# Fitting a helical minibinder to a thioesterase sheet

How can a helical protein cover a β-sheet on which nonpolar side chains lie among polar groups and positive charges? Burying the former is favorable, but the latter need partners to replace the water they lose. This site on a thioesterase domain-containing protein from Parvularcula bermudensis poses that problem to a 66-residue minibinder.

Target sequence: MGDWPGGMPPFLARVEGGEFEGWYTLVDAPNFAQFAGPFYFSFDEEDNAPVAAMALAAHHQNLGGTGHGGALMTFVDMAAFHTITPEVPDWKAVTVGVSCDFVGAGPIGGVLRCKGEILRAGGRSLFTRGLVTAAGAPVLNWSAHLMRMPTKGRG

Starting binder: MDFFERLMENEDARDAFLKLRELVLKGPGGDFSEEDLEIAVDAFDAFFDDPGDVEALRDAVDRIFN

Computed backbone of the complex, before any changes:
Amino acid sequence: MGDWPGGMPPFLARVEGGEFEGWYTLVDAPNFAQFAGPFYFSFDEEDNAPVAAMALAAHHQNLGGTGHGGALMTFVDMAAFHTITPEVPDWKAVTVGVSCDFVGAGPIGGVLRCKGEILRAGGRSLFTRGLVTAAGAPVLNWSAHLMRMPTKGRG
Amino acid sequence: MDFFERLMENEDARDAFLKLRELVLKGPGGDFSEEDLEIAVDAFDAFFDDPGDVEALRDAVDRIFN
């Protein structure tokens, strides 16, 4: 398993027990991701690429009984941030734009998985994309444009 | 953020912003080269470093799309 580049940030912890034993997750603190999640982060064993996961529970369901589109889009935002971990390991970035094309249902009780990729990285912009799957079946395609926060001054 | 205000104020800048992003996400091929994508990425860098510089976006569109 890959380690977090530069060491585990203080906003993450290792998961103890359960299906995601040894993955990273956000520490227990008030924020939207704690409310909407939990979300899990790891690295692919073969190529060390960032991978993200989310177990869809009853509170994520839409009125039709599958994963709510908004919950899935929130997962995409988290997956996009993790996708840039190799470039921005402290996640000091902001979302500029996210595009999602839903192609399948997210089954309640199932696990969403995503292995994203950086398409291009500039001095300020990172362009990413990925495919969210459930048990190997496509759920949605996404792309994201993120902006690095400045490291000096305001601005 | 300052860049949101600049984009809200200027339709031409918004159009350029979206056109450049679409190009980068689509990737090189057809009429657009790796250099065209680098021009787009550099324009975003310039714009985010100085959001008053909407001209960087428009200039990049002119250079890439003629």

All structures and effects here are computed predictions, and nobody has measured binding. Each variant is built on the template, the best design so far, and compared with it. Substitutions are always in the binder.

## 1. Positions 3, 11 and 39

Problem: What does p.Phe3Pro/p.Glu11Pro/p.Ile39Arg do across helices 1, 2 and 3?

Solution: It is predicted to be tolerated, and the template stays. Pro3 loses the contact of Phe3 with target Met147, while positions 11 and 39 have no steady partner before or after. Binder Phe48 also loses some packing, but Phe4 reaches target Val96 and Val41 reaches target Arg120, perhaps compensating.

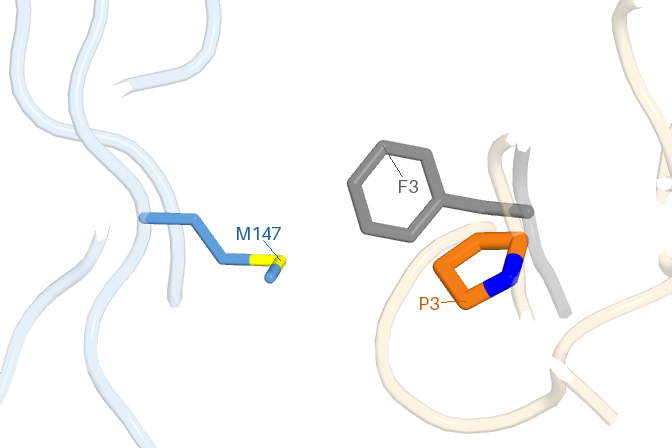
The p.Phe3Pro substitution near target Met147, with the old side chain gray, the new one orange and the target blue. Dashes in these pictures mark polar contacts in a single prediction; the discussion ignores those that don't recur across predictions.

## 2. Positions 34, 37 and 45

Problem: How does p.Glu34Arg/p.Leu37Lys/p.Asp45Gln fare in helix 3?

Solution: The predicted effect is strongly negative, and no reliable complex emerges. In the template, Glu34 forms a salt bridge with target Arg120, Leu37 rests against that arginine, and Asp45 hydrogen-bonds to the backbone of target Gly123 and Arg124. Adding positive charge while removing acids probably suits this basic region poorly.

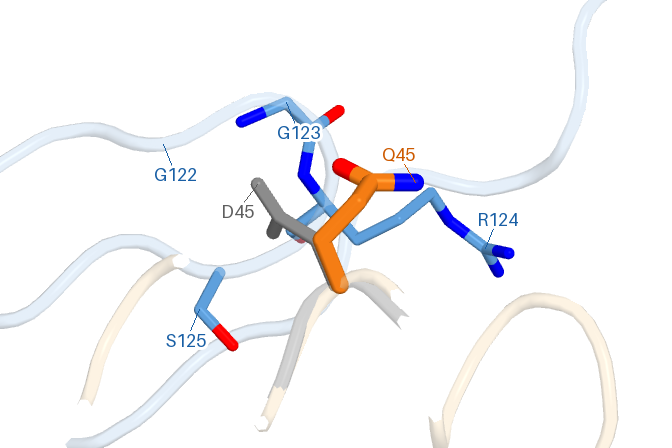
The p.Asp45Gln substitution, overlaid on the template's pose, beside target Gly122 to Ser125.

## 3. Position 34

Problem: What happens with p.Glu34Gln alone?

Solution: It is predicted to diminish binding. Gln34 still hydrogen-bonds to target Arg120, but the salt bridge is gone. Since amide and acid are similar in shape, the charge itself appears to matter.

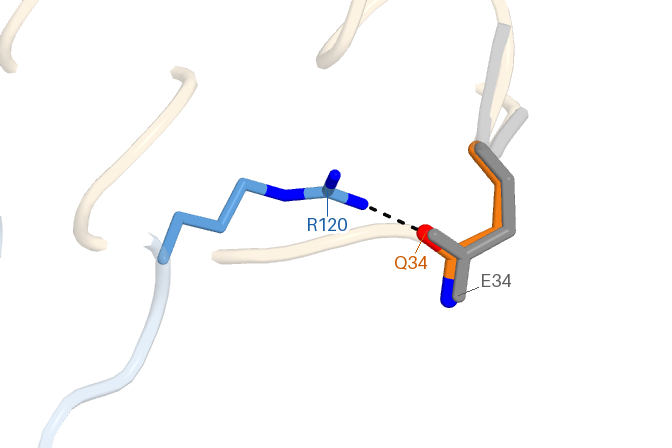
The p.Glu34Gln substitution beside target Arg120.

## 4. Position 45

Problem: And p.Asp45Ser alone?

Solution: It is predicted to be severely damaging, leaving the binder's placement uncertain. The Asp45 carboxylate can accept hydrogen bonds from backbone NH groups in the target's Gly123–Arg124 loop. Serine, shorter and neutral, probably cannot reproduce that grip.

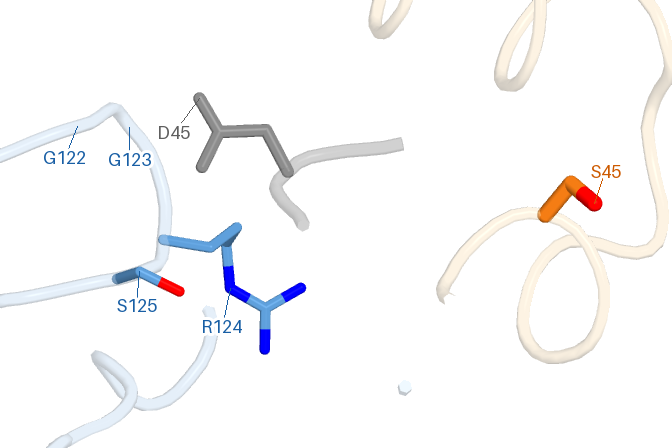
The p.Asp45Ser substitution, overlaid on the template's pose, with target Gly122 to Ser125.

## 5. Position 25

Problem: What follows from p.Leu25Phe in helix 2?

Solution: It is predicted to boost binding, and this variant becomes the template. Leu25 touches target Phe127 and Ser143; Phe25 keeps both and adds target Leu119, Ala144 and His145. The broad ring seems to cover the sheet more fully.

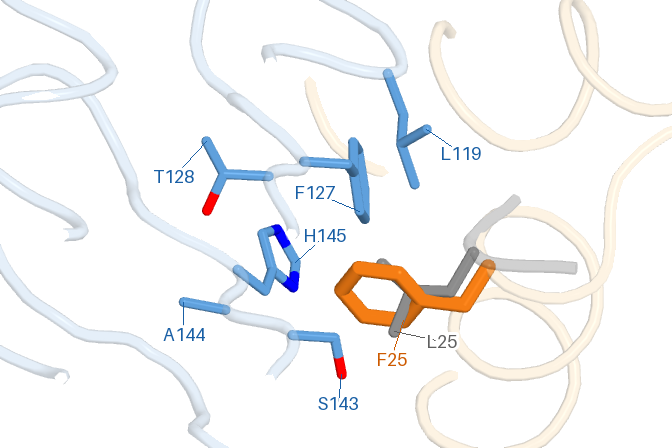
The p.Leu25Phe substitution among target Leu119, Phe127 and Ser143 to His145.

## 6. Positions 25, 37 and 44

Problem: What should we expect of p.Phe25Thr/p.Leu37Gln/p.Phe44Gln?

Solution: The predicted effect is strongly negative, with no dependable docking. Polar groups replace Phe25 and Phe44, which both cover target Phe127 and His145, and Leu37 beside target Arg120. Lost hydrophobic burial is a likely cause, though we cannot apportion it.

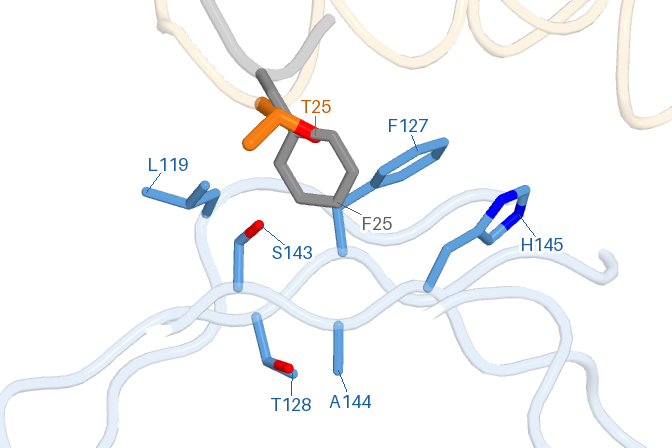
The p.Phe25Thr substitution near target Leu119, Phe127 and His145.

## 7. Positions 17 and 48

Problem: How does p.Phe17Ile/p.Phe48Leu, in helices 2 and 3, compare?

Solution: It is predicted to diminish binding sharply, and the complex is unresolved. In the template both rings touch target Val96, and Phe48 also meets target Arg124, His145 and Met147. The replacements remain hydrophobic, suggesting that size or flatness matters at one or both positions.

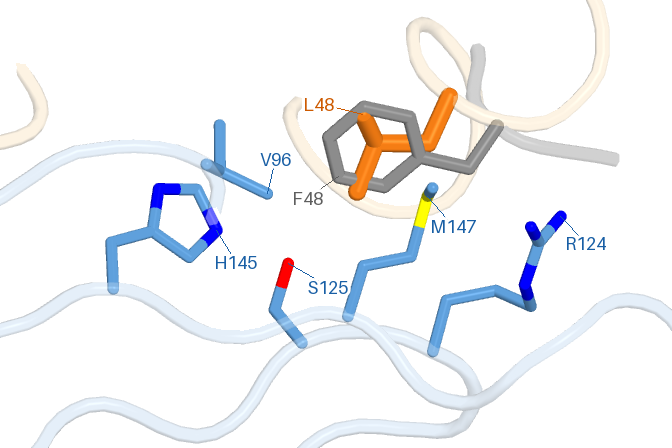
The p.Phe48Leu substitution with target Val96, Arg124, His145 and Met147.

## 8. Positions 21 and 34

Problem: What does p.Arg21Trp/p.Glu34Ile do?

Solution: The pair is predicted to be highly damaging and yields no trustworthy arrangement. Isoleucine cannot keep the salt bridge to target Arg120. Bulky tryptophan may also fit poorly where Arg21, in helix 2, lies against target His145.

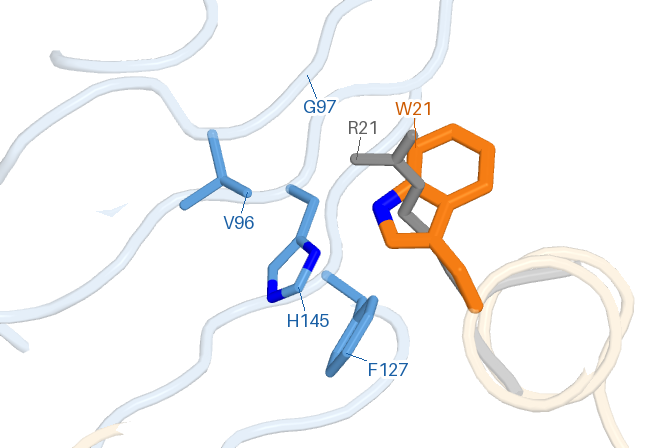
The p.Arg21Trp substitution, overlaid on the template's pose, near target Val96, Phe127 and His145.

## 9. Positions 17 and 24

Problem: What about p.Phe17Ile/p.Val24Leu, both in helix 2?

Solution: The predicted effect is strongly negative, and the binder cannot be placed reliably. Leucine may crowd the spot where Val24 meets target Arg120 and Phe127. Alternatively, losing the Phe17 ring from target Val96 could explain both this result and variant 7.

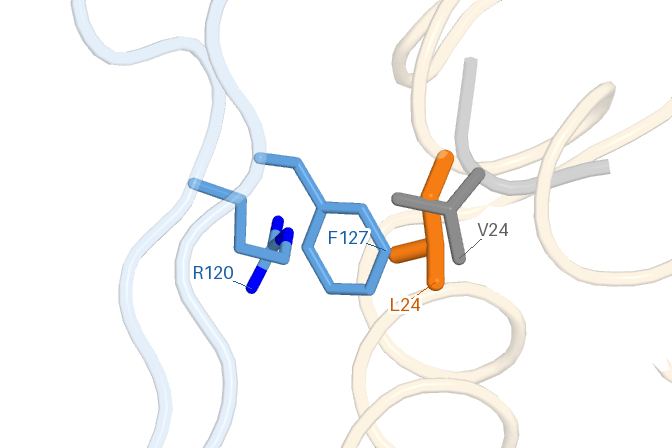
The p.Val24Leu substitution beside target Arg120 and Phe127.

## 10. Positions 3, 38 and 61

Problem: How does p.Phe3Tyr/p.Glu38Asp/p.Val61Ala fare across helices 1, 3 and 4?

Solution: It is predicted to be advantageous, and all three substitutions enter the template. Tyr3 keeps the contact with target Met147, and Asp38 forms a salt bridge to target Arg120 that Glu38 lacks. Position 61 still has no steady partner, while binder Val41 gains target Phe127. The added charge pair is a plausible cause, but no variant isolates it.

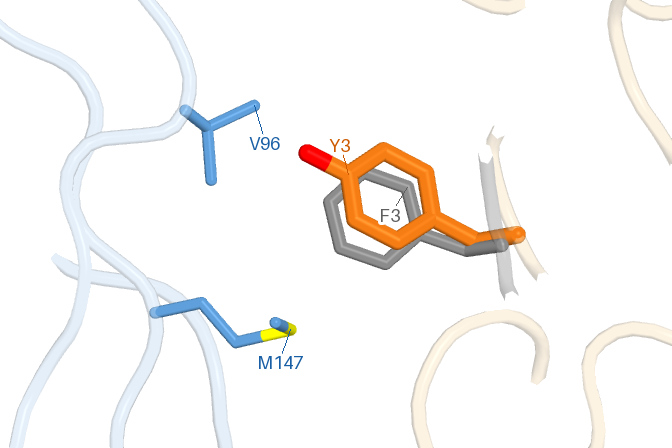
The p.Phe3Tyr substitution with target Val96 and Met147.

## 11. Positions 3, 25 and 45

Problem: What follows from p.Tyr3Ser/p.Phe25Ile/p.Asp45Asn?

Solution: It is predicted to diminish binding greatly. Ser3 loses target Met147, Ile25 keeps only target Leu119 and Ser143, and binder Val41 leaves target Phe127. Asn45 still bonds to the target backbone at Gly123 and Arg124, but not at Ser125, which the template's Asp45 now reaches. These losses probably add up.

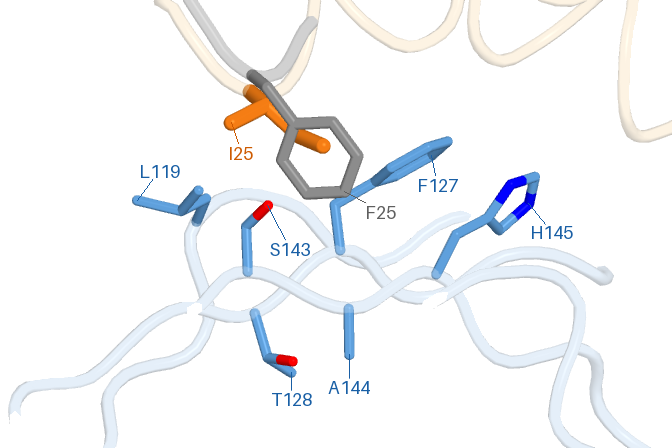
The p.Phe25Ile substitution among target Leu119, Phe127, Ser143 and His145.

## 12. Positions 37 and 48

Problem: What is the effect of p.Leu37His/p.Phe48Glu?

Solution: The predicted effect is strongly negative, without a credible bound structure. Although Glu48 could in principle pair with target Arg124, it puts charge where a ring covers target Val96 and Met147, a likely cost. Histidine may also fit less well than leucine along target Arg120.

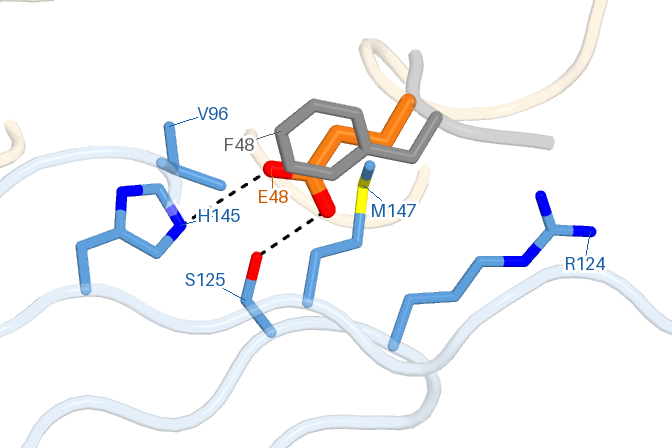
The p.Phe48Glu substitution near target Val96, Arg124, His145 and Met147.

## 13. Positions 24 and 25

Problem: How does the neighboring pair p.Val24Pro/p.Phe25Tyr behave?

Solution: It is predicted to be severely damaging. Pro24 retains target Arg120 and Phe127, while Tyr25 loses target Leu119 and swaps packing against target His145 for a hydrogen bond to its backbone. Binder Tyr3 and Arg21 lose target Met147 and His145, respectively. Proline may strain the helix, or the added hydroxyl may shift the binder.

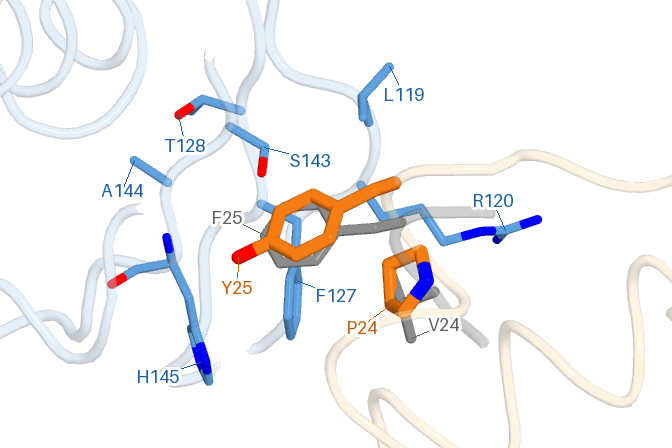
The p.Val24Pro/p.Phe25Tyr substitutions with target Leu119, Arg120, Phe127 and His145.

## 14. Positions 24, 37 and 38

Problem: What should we expect of p.Val24Leu/p.Leu37Ser/p.Asp38Gln?

Solution: It is predicted to diminish binding sharply. Leu24 keeps valine's partners, but Ser37 only grazes target Arg120, and Gln38 offers it a hydrogen bond instead of a salt bridge. Binder Tyr3, Phe17 and Val41 also lose contacts, suggesting that the disturbance spreads across the interface.

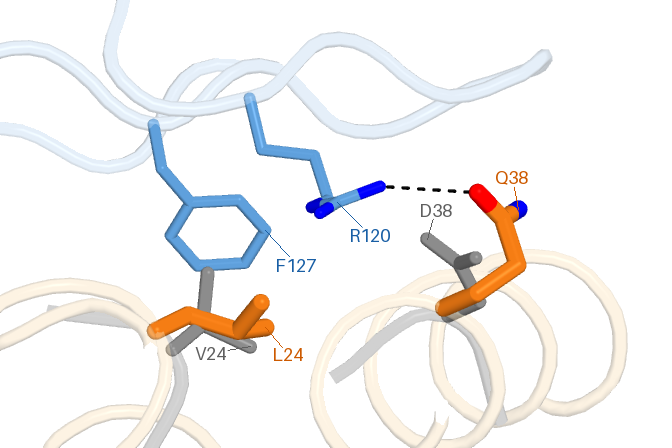
The p.Val24Leu/p.Asp38Gln substitutions beside target Arg120 and Phe127.

## 15. Positions 21 and 44

Problem: What happens with p.Arg21Gln/p.Phe44Ile?

Solution: The predicted effect is positive, and both substitutions join the template. Gln21 hydrogen-bonds to target His145, which Arg21 simply leans against. Ile44 only brushes target Ser125, Phe127 and His145, while binder Asp45 trades packing at target Gly122 and Gly123 for packing and a further hydrogen bond at Ser125. The polar gains may outweigh the lost ring, though neither substitution is tested alone.

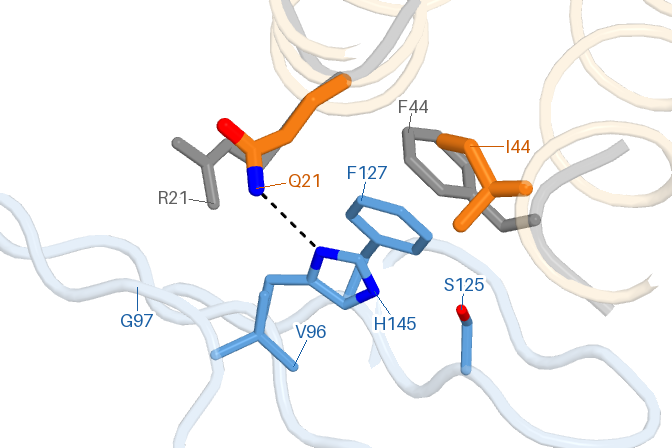
The p.Arg21Gln/p.Phe44Ile substitutions near target Ser125, Phe127 and His145.

## 16. Positions 34 and 49

Problem: What does p.Glu34Arg/p.Asp49Phe do in helix 3?

Solution: It is predicted to be highly damaging, with no convincing complex. Glu34 and Asp49 form salt bridges with target Arg120 and Arg124, respectively. Neither replacement can do so, and Arg34 probably adds repulsion.

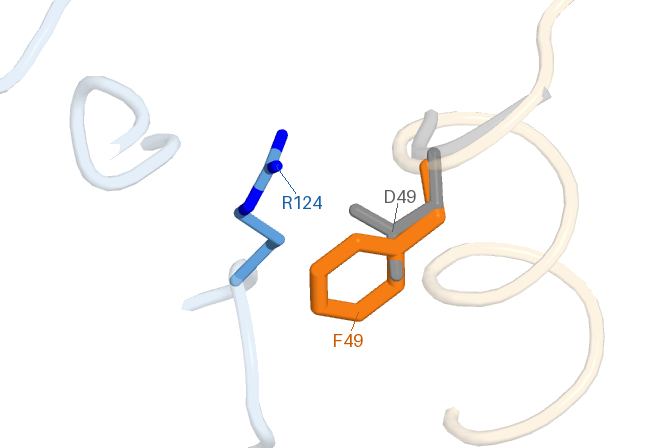
The p.Asp49Phe substitution beside target Arg124.

## What the target asks of a binder

The best design is variant 15, predicted to be far better than the start, with a confidently modelled interface. It carries p.Phe3Tyr/p.Arg21Gln/p.Leu25Phe/p.Glu38Asp/p.Phe44Ile/p.Val61Ala.

Final binder: MDYFERLMENEDARDAFLKLQELVFKGPGGDFSEEDLDIAVDAIDAFFDDPGDVEALRDAADRIFN

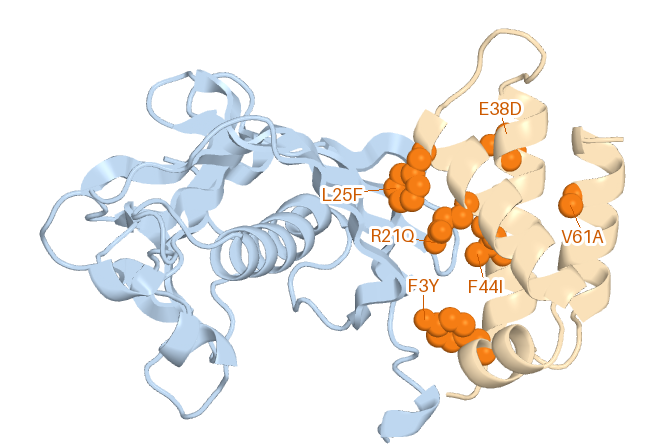
The final complex, with the target pale blue, the binder pale orange and side chains changed from the start as orange spheres.

The predictions favor acids along binder helix 3: Glu34 and Asp38 for target Arg120, Asp49 for target Arg124, and Asp45 for the target's Gly123–Ser125 backbone. Over the sheet they favor rings, with Phe25 on target Phe127 and His145, and Tyr3, Phe17 and Phe48 around the target's Val96 and Met147 patch. Binder Val24 and Leu37 supply nonpolar contact with target Arg120, and Gln21 offers target His145 a hydrogen bond. Position 44 need not be aromatic, at least alongside Gln21.

Single substitutions support the choices at 25, 34 and 45; the rest are inferred from combinations. The predictions discourage neutralizing or reversing the interface acids, shrinking the rings at 17, 25 and 48, making position 37 polar, and placing leucine or proline at 24.